# Changing a nanobody against a Sphingomonas BLUF protein

The starting design was a 117-residue nanobody against a BLUF domain-containing protein from an unclassified Sphingomonas.

Target, possibly one domain of the protein: MIRSIFYVSVSTLVLPVEESRVHDIVDWSRRWNADVGVTGALMFTEKHFAQVIEGPLPAIAELMGKIRRDPRHTRIDVILDRSIRHRQFAGWTMAYSGPEDFIEAQLAPLAPDRPAADRAAAAHALIAVMQDLSGLGTV

Starting nanobody: EVQLVESGGGLVQPGGSLRLSCAASGGTFSRLVLGWFRQAPGKEREFVAAISVRSRVIAYADSVKGRFTISADNSKNTAYLQMNSLKPEDTAVYYCAKIGLFRRDDWGQGTLVTVSS

Numbering runs sequentially along each chain, without an antibody scheme. All structures and outcomes here are model predictions, untested by experiment.

The nanobody sat across two helical stretches of the target, around target F102 and D132. Its CDR2 serines S52 and S55 hydrogen-bonded to target D132, framework F47 lay against target D101, F102 and A105, and CDR3 ran along target residues 94–99.

Every change below is in the binder, and each mutant was compared with the baseline, the best design up to that point.

## 1. S52H, V57P, F102E

S52 had hydrogen-bonded to target D132, and V57 had touched target V129. Binder F102 had lain against target Y96, G98 and P99, with a backbone bond to S97. The mutant was classified as strongly affinity-enhancing in the prediction and became the baseline.

H52 kept the hydrogen bond and added packing on target A128 and V129, P57 met target F102 and Q106, and E102 had no stable partner. Binder R31 gained a salt bridge to target D132, and R54 bonded to the backbone of target A128. A better grip on the helices probably outweighed the lost CDR3 contacts, though no single change could be credited.

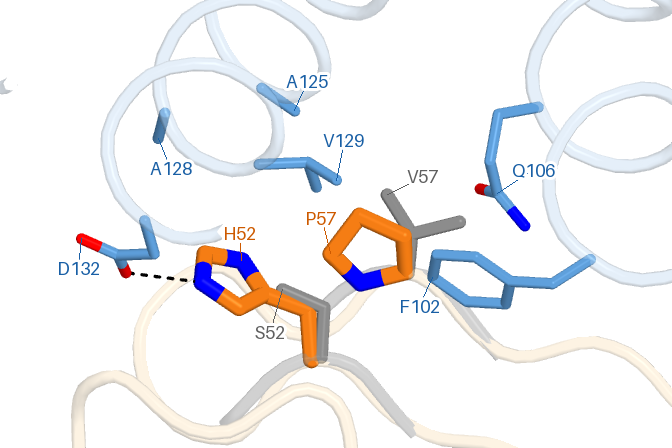
V57P and S52H near target F102, V129 and D132, with the old binder laid onto the new pose (old side chains gray, new orange, target blue). Here and below, any dashes link polar atoms that lie close in one sampled model; the text follows the consensus of the predictions, so the two can differ.

## 2. S30D, S55K, L101V

S30 had grazed target D132, S55 had rested on target A125, and L101 on target Y96. This variant was predicted to bind far less tightly than the baseline.

It had no reliable pose. An aspartate near target D132 might have been repelled, but that was only a guess.

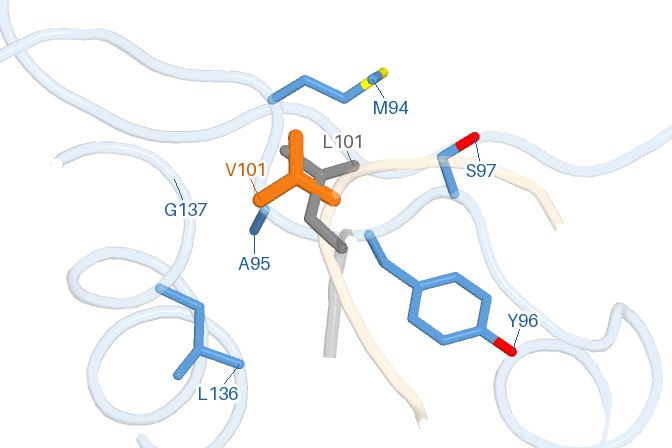
L101V near target M94, Y96 and S97.

## 3. H52A, P57I

H52 had contacted target A128, V129 and D132, while P57 had touched target F102 and Q106. The changes seemed to hurt predicted binding.

A52 only brushed target V129, and I57 lay on target A125 and V129. Alanine offers neither histidine's packing surface nor its hydrogen bond, which plausibly contributed.

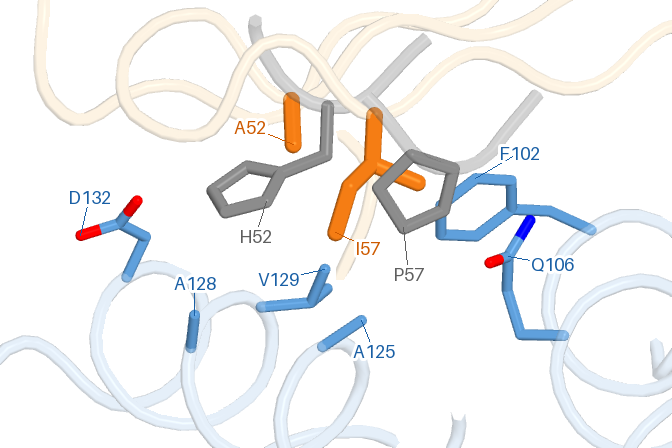
P57I and H52A near target F102, V129 and D132.

## 4. P57A, A59E, G100A

P57 and A59 had both packed on target F102, P57 also on Q106, and G100 had skimmed target L133. The computed binding verdict was strongly unfavorable.

A57 retained only target F102, A100 still skimmed target L133, and binder I58 lost its backbone bond to target Q106. E59 lay against target D101, F102 and A105, probably an uncomfortable acidic and nonpolar setting for a carboxylate.

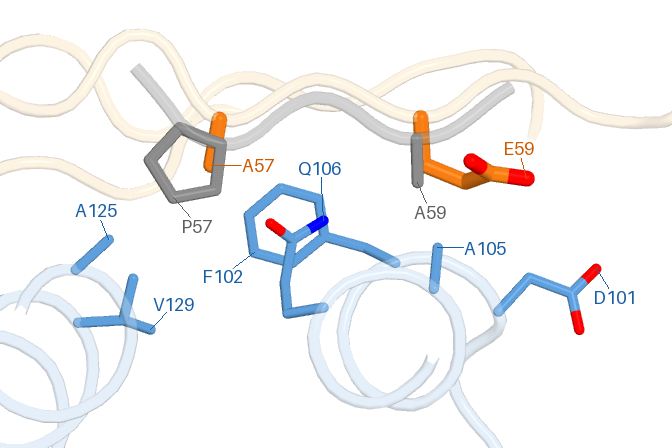
A59E and P57A near target D101, F102 and Q106.

## 5. H52S, L101A

H52 had bonded to target D132 and covered A128 and V129, and L101 had leaned on target Y96. The predicted classification was affinity-reducing.

The pose shifted, with A101 meeting target M94 and the A95 backbone. S52 still bonded to target D132, but the histidine's packing and binder R31's salt bridge were gone, suggesting that the hydrogen bond alone was insufficient.

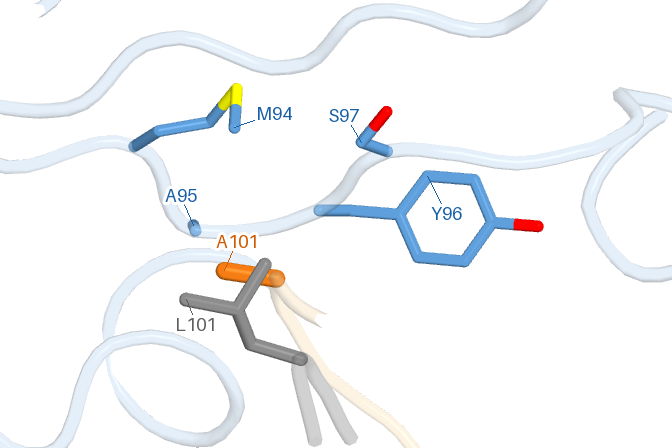
L101A near target M94, A95 and Y96.

## 6. S30G, S55A, I99N

S55 had touched target A125, while S30 had only slight contact with target D132, and I99 with target Y96 and L133. The variant was expected to bind much more weakly than the baseline.

No dependable pose emerged, and these modest original contacts did not explain the drop.

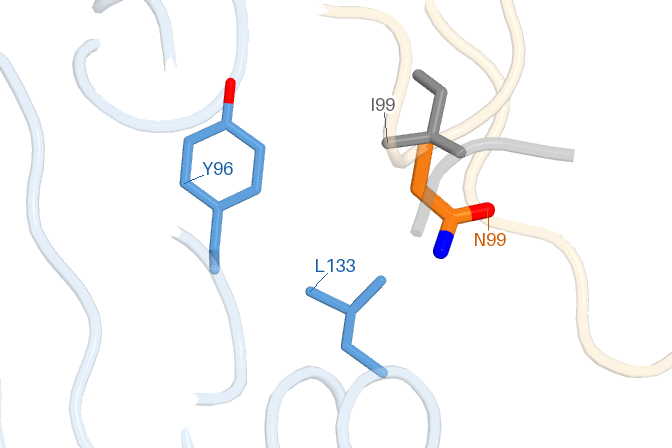
I99N near target Y96 and L133.

## 7. V33M, A59G

V33 had sat against target F102 and L133, and A59 against target F102. In the model, this pair appeared to weaken binding.

M33 kept the same partners, whereas G59 barely reached target F102, A105 and Q106. Losing alanine's methyl group may have loosened the packing, although methionine's extra length could also have mattered.

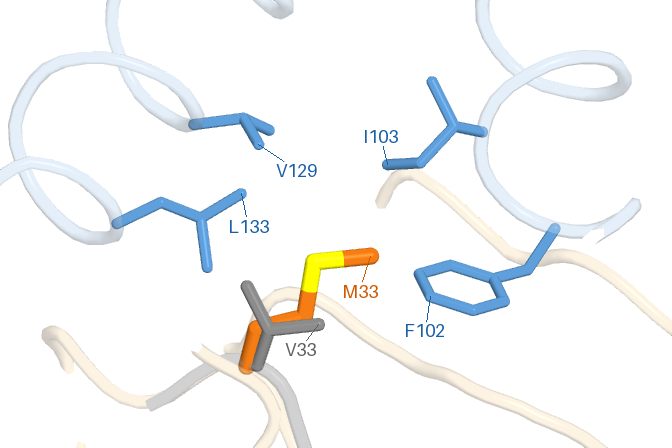
V33M near target F102 and L133.

## 8. R54Y, I99V, L101N

R54 had formed a salt bridge with target D132 and hydrogen bonds to Q131 and the A128 backbone. I99 had brushed target Y96 and L133, and L101 had packed on Y96. For predicted binding, the verdict was heavily unfavorable.

The pose was uncertain. Tyrosine cannot reproduce arginine's charge or its spread of hydrogen bonds, making R54Y a reasonable suspect.

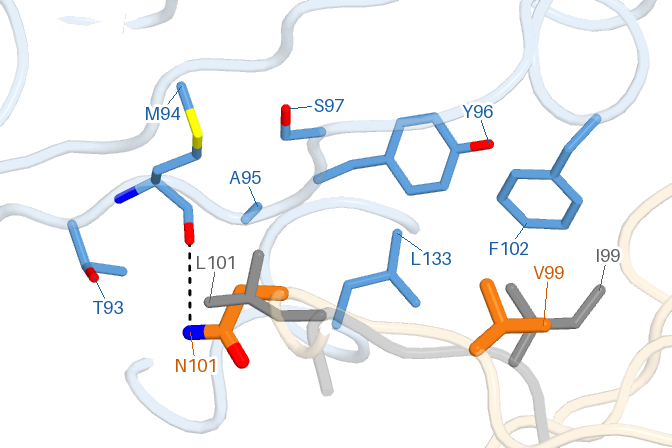
L101N and I99V near target Y96, F102 and L133.

## 9. R31Q, I58L, L101S

R31 had paired with target D132, I58's backbone with target Q106, and L101 had touched target Y96. The model classed this mutant as strongly affinity-reducing.

The nanobody docked differently, with Q31 grazing target L136, L58 on target D132 and S101 bonding to target S97. Removing the positive charge may have helped unseat it.

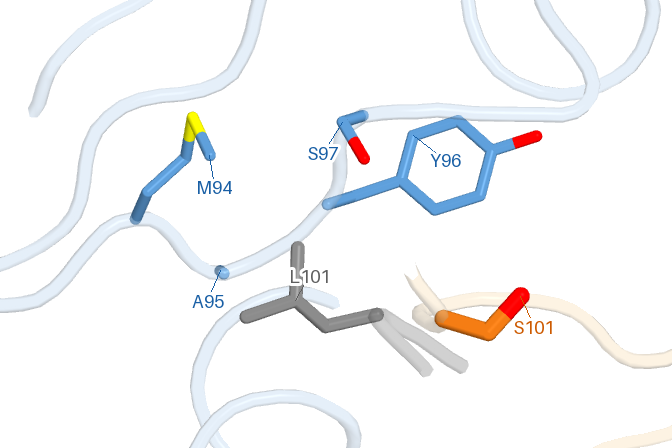
L101S near target Y96 and S97.

## 10. R31L, H52S, I58T

R31 and H52 had both engaged target D132, and I58 had made a backbone bond to target Q106. This variant was predicted to bind far more weakly than the baseline.

No convincing pose was found. Altering both of these partners of target D132 at once was a plausible cause.

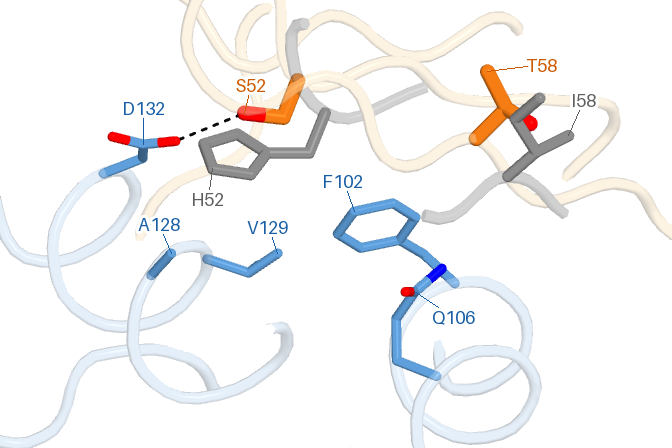
H52S and I58T near target Q106, V129 and D132.

## 11. H52S, P57V

These changes restored the starting residues where H52 had contacted target A128, V129 and D132, and P57 target F102 and Q106. They seemed to hurt modelled binding badly.

S52 kept only the bond to target D132, while V57 touched target F102, Q106, A125 and V129. Since binder E102 remained, the result suggested that the CDR2 pair had been important to the first mutant's gain.

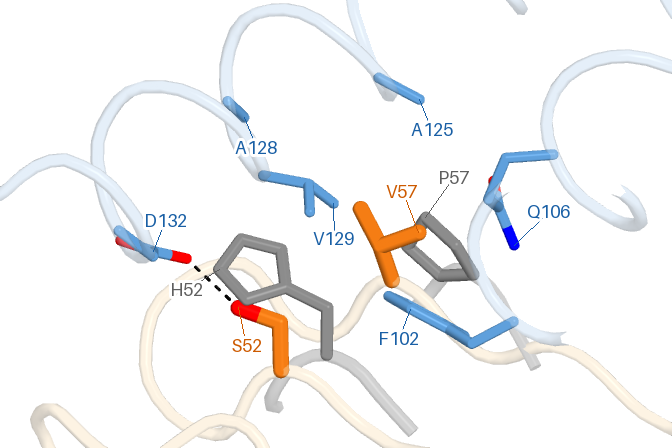
P57V and H52S near target F102, V129 and D132.

## 12. R31G, I58L, I99A

R31 had supplied a salt bridge to target D132, I58 a backbone bond to target Q106, and I99 faint contact with target Y96 and L133. The predicted verdict on binding was very unfavorable.

There was no trustworthy pose. Loss of the salt bridge again fitted the result, without being isolated.

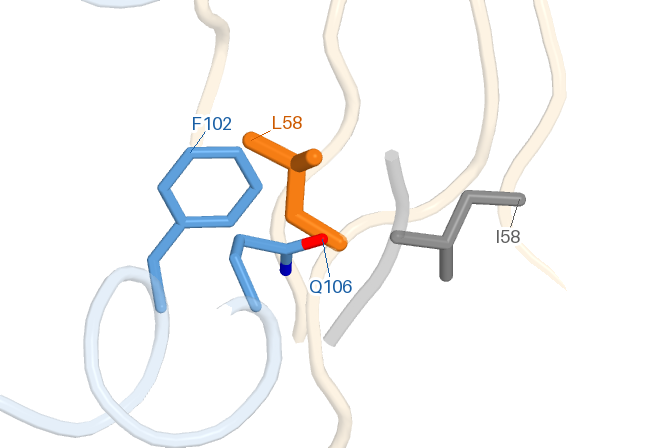
I58L near target F102 and Q106, with the variant laid onto the earlier design's pose.

## 13. P57L, L101A

P57 had rested on target F102 and Q106, and L101 on target Y96. The mutant was predicted to be affinity-enhancing and became the baseline, keeping H52 and E102.

L57 held both of proline's partners and also reached target A125, while H52 gained packing on target F102. A101 made no lasting contact. Leucine probably fitted the space between the helices better, though L101A may have contributed.

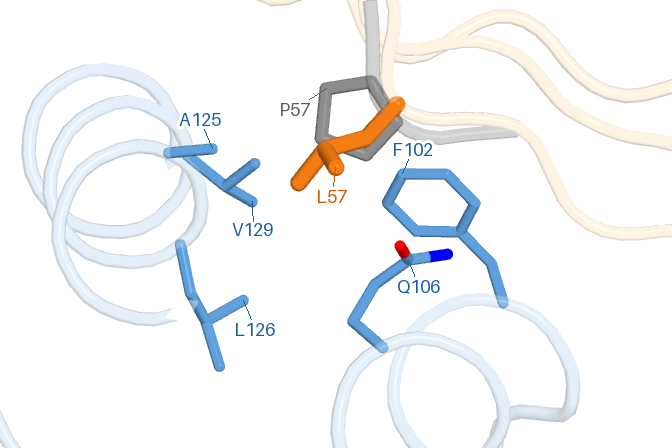
P57L near target F102, Q106 and A125.

## 14. L57W, I99H

L57 had spanned target F102, Q106 and A125, and I99 had by now settled against target E100. The variant was expected to bind much less tightly than the baseline.

The pose moved, with W57 on target F102, Q106 and V129 and H99 skimming target Y96 and L133. Binder H52 and A59 lost target F102, and I58 lost its bond to target Q106. Tryptophan may have been too bulky here.

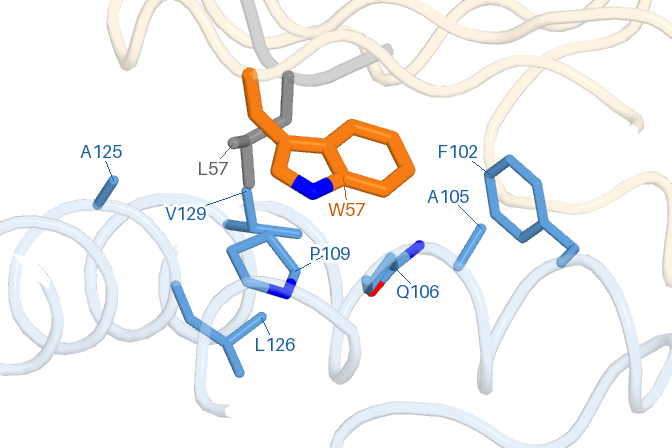
L57W near target F102, Q106 and V129.

## 15. R31P, R54K, G100L

Both arginines had formed salt bridges with target D132, R54 also bonding to target Q131 and A128, while G100 had grazed target Y96. The changes appeared to harm predicted binding severely.

P31 merely packed on target D132, and L100 added nothing. K54 kept its salt bridge but lost the other bonds, hinting that arginine's branched head mattered beyond its charge.

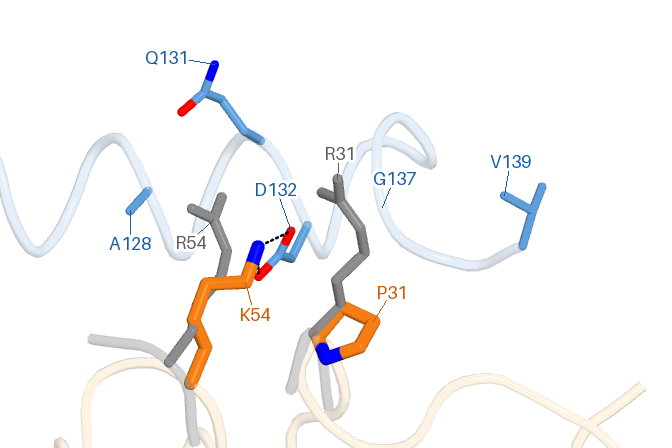
R54K and R31P near target A128, Q131 and D132.

## 16. I51M, H52L

I51 had hardly contacted target F102, whereas H52 had packed on target F102, A128 and V129 and bonded to D132. The modelled binding verdict was sharply unfavorable.

The pose could not be placed with confidence. Leucine has bulk but no side-chain hydrogen bond, and position 52 may have needed both.

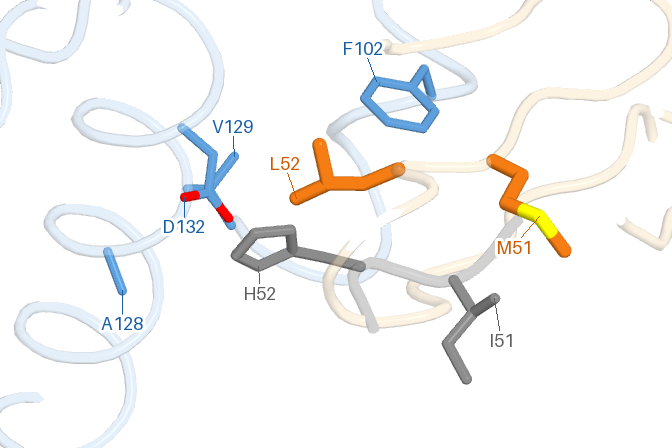
H52L and I51M near target F102, V129 and D132.

## 17. H52S, L57V, D105Y

H52 and L57 had shared target F102 and reached across to the other helix, while binder D105 had no regular partner. The computed classification was strongly affinity-reducing.

S52 only brushed target V129 and D132, V57 met target Q106 and V129, and Y105 grazed target G98 and P99. New CDR3 contacts, including a salt bridge from binder E102 to target R30, apparently could not offset the weakened CDR2 packing.

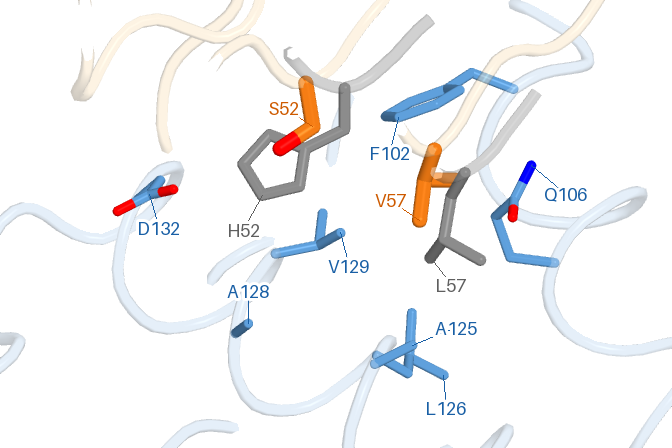
L57V and H52S near target F102, V129 and D132.

## 18. V33L, A50S, L57P

All three residues had packed on target F102, with V33 also touching target L133, and L57 target Q106 and A125. The variant was predicted to bind far less tightly than the baseline.

L33 kept target L133, S50 had no steady partner, and P57 lay on target Q106, A125 and V129. All three lost target F102, as did H52. Proline had served in an earlier baseline, so the combined loss around that ring was the likelier explanation.

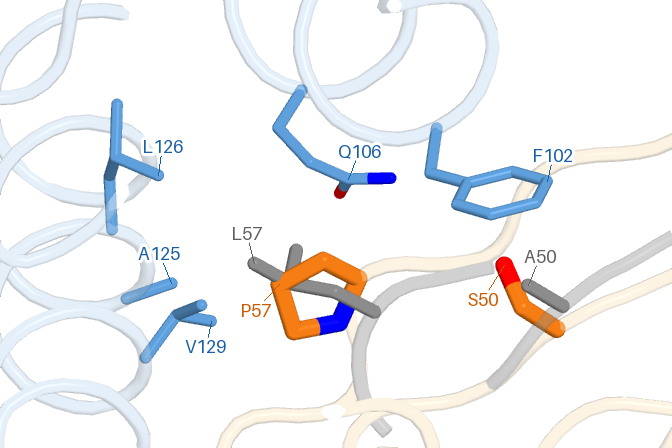
L57P and A50S near target F102, Q106 and A125.

## The best design and what the target wants

Mutant 13 was the best overall, carrying S52H, V57L, L101A and F102E. It had a confidently modelled interface and was predicted to bind far better than the start.

Final nanobody: EVQLVESGGGLVQPGGSLRLSCAASGGTFSRLVLGWFRQAPGKEREFVAAIHVRSRLIAYADSVKGRFTISADNSKNTAYLQMNSLKPEDTAVYYCAKIGAERRDDWGQGTLVTVSS

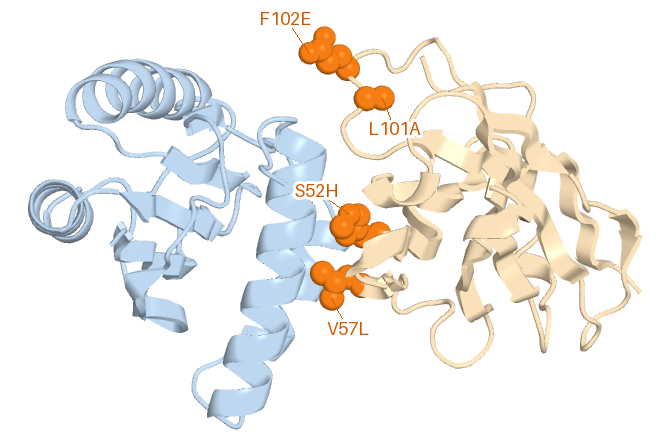
The final complex, with the target pale blue, the binder pale orange and side chains that differ from the start as orange spheres.

Because changes always came in groups, preferences at single positions remain inferences. The predictions favored a nonpolar cluster around target F102, built from binder V33, small alanines at 50 and 59, and a medium-sized leucine at 57, beside I58's backbone bond to target Q106. They also favored arginines at binder 31 and 54 paired with target D132. Binder H52 linked the two patches, packing on target F102, A128 and V129 while hydrogen-bonding to D132. The side-chain contacts of binder 101 and 102 appeared dispensable.

The predictions argued against replacing H52 or either arginine, and against tryptophan at 57, serine at 50, or glutamate or glycine at 59.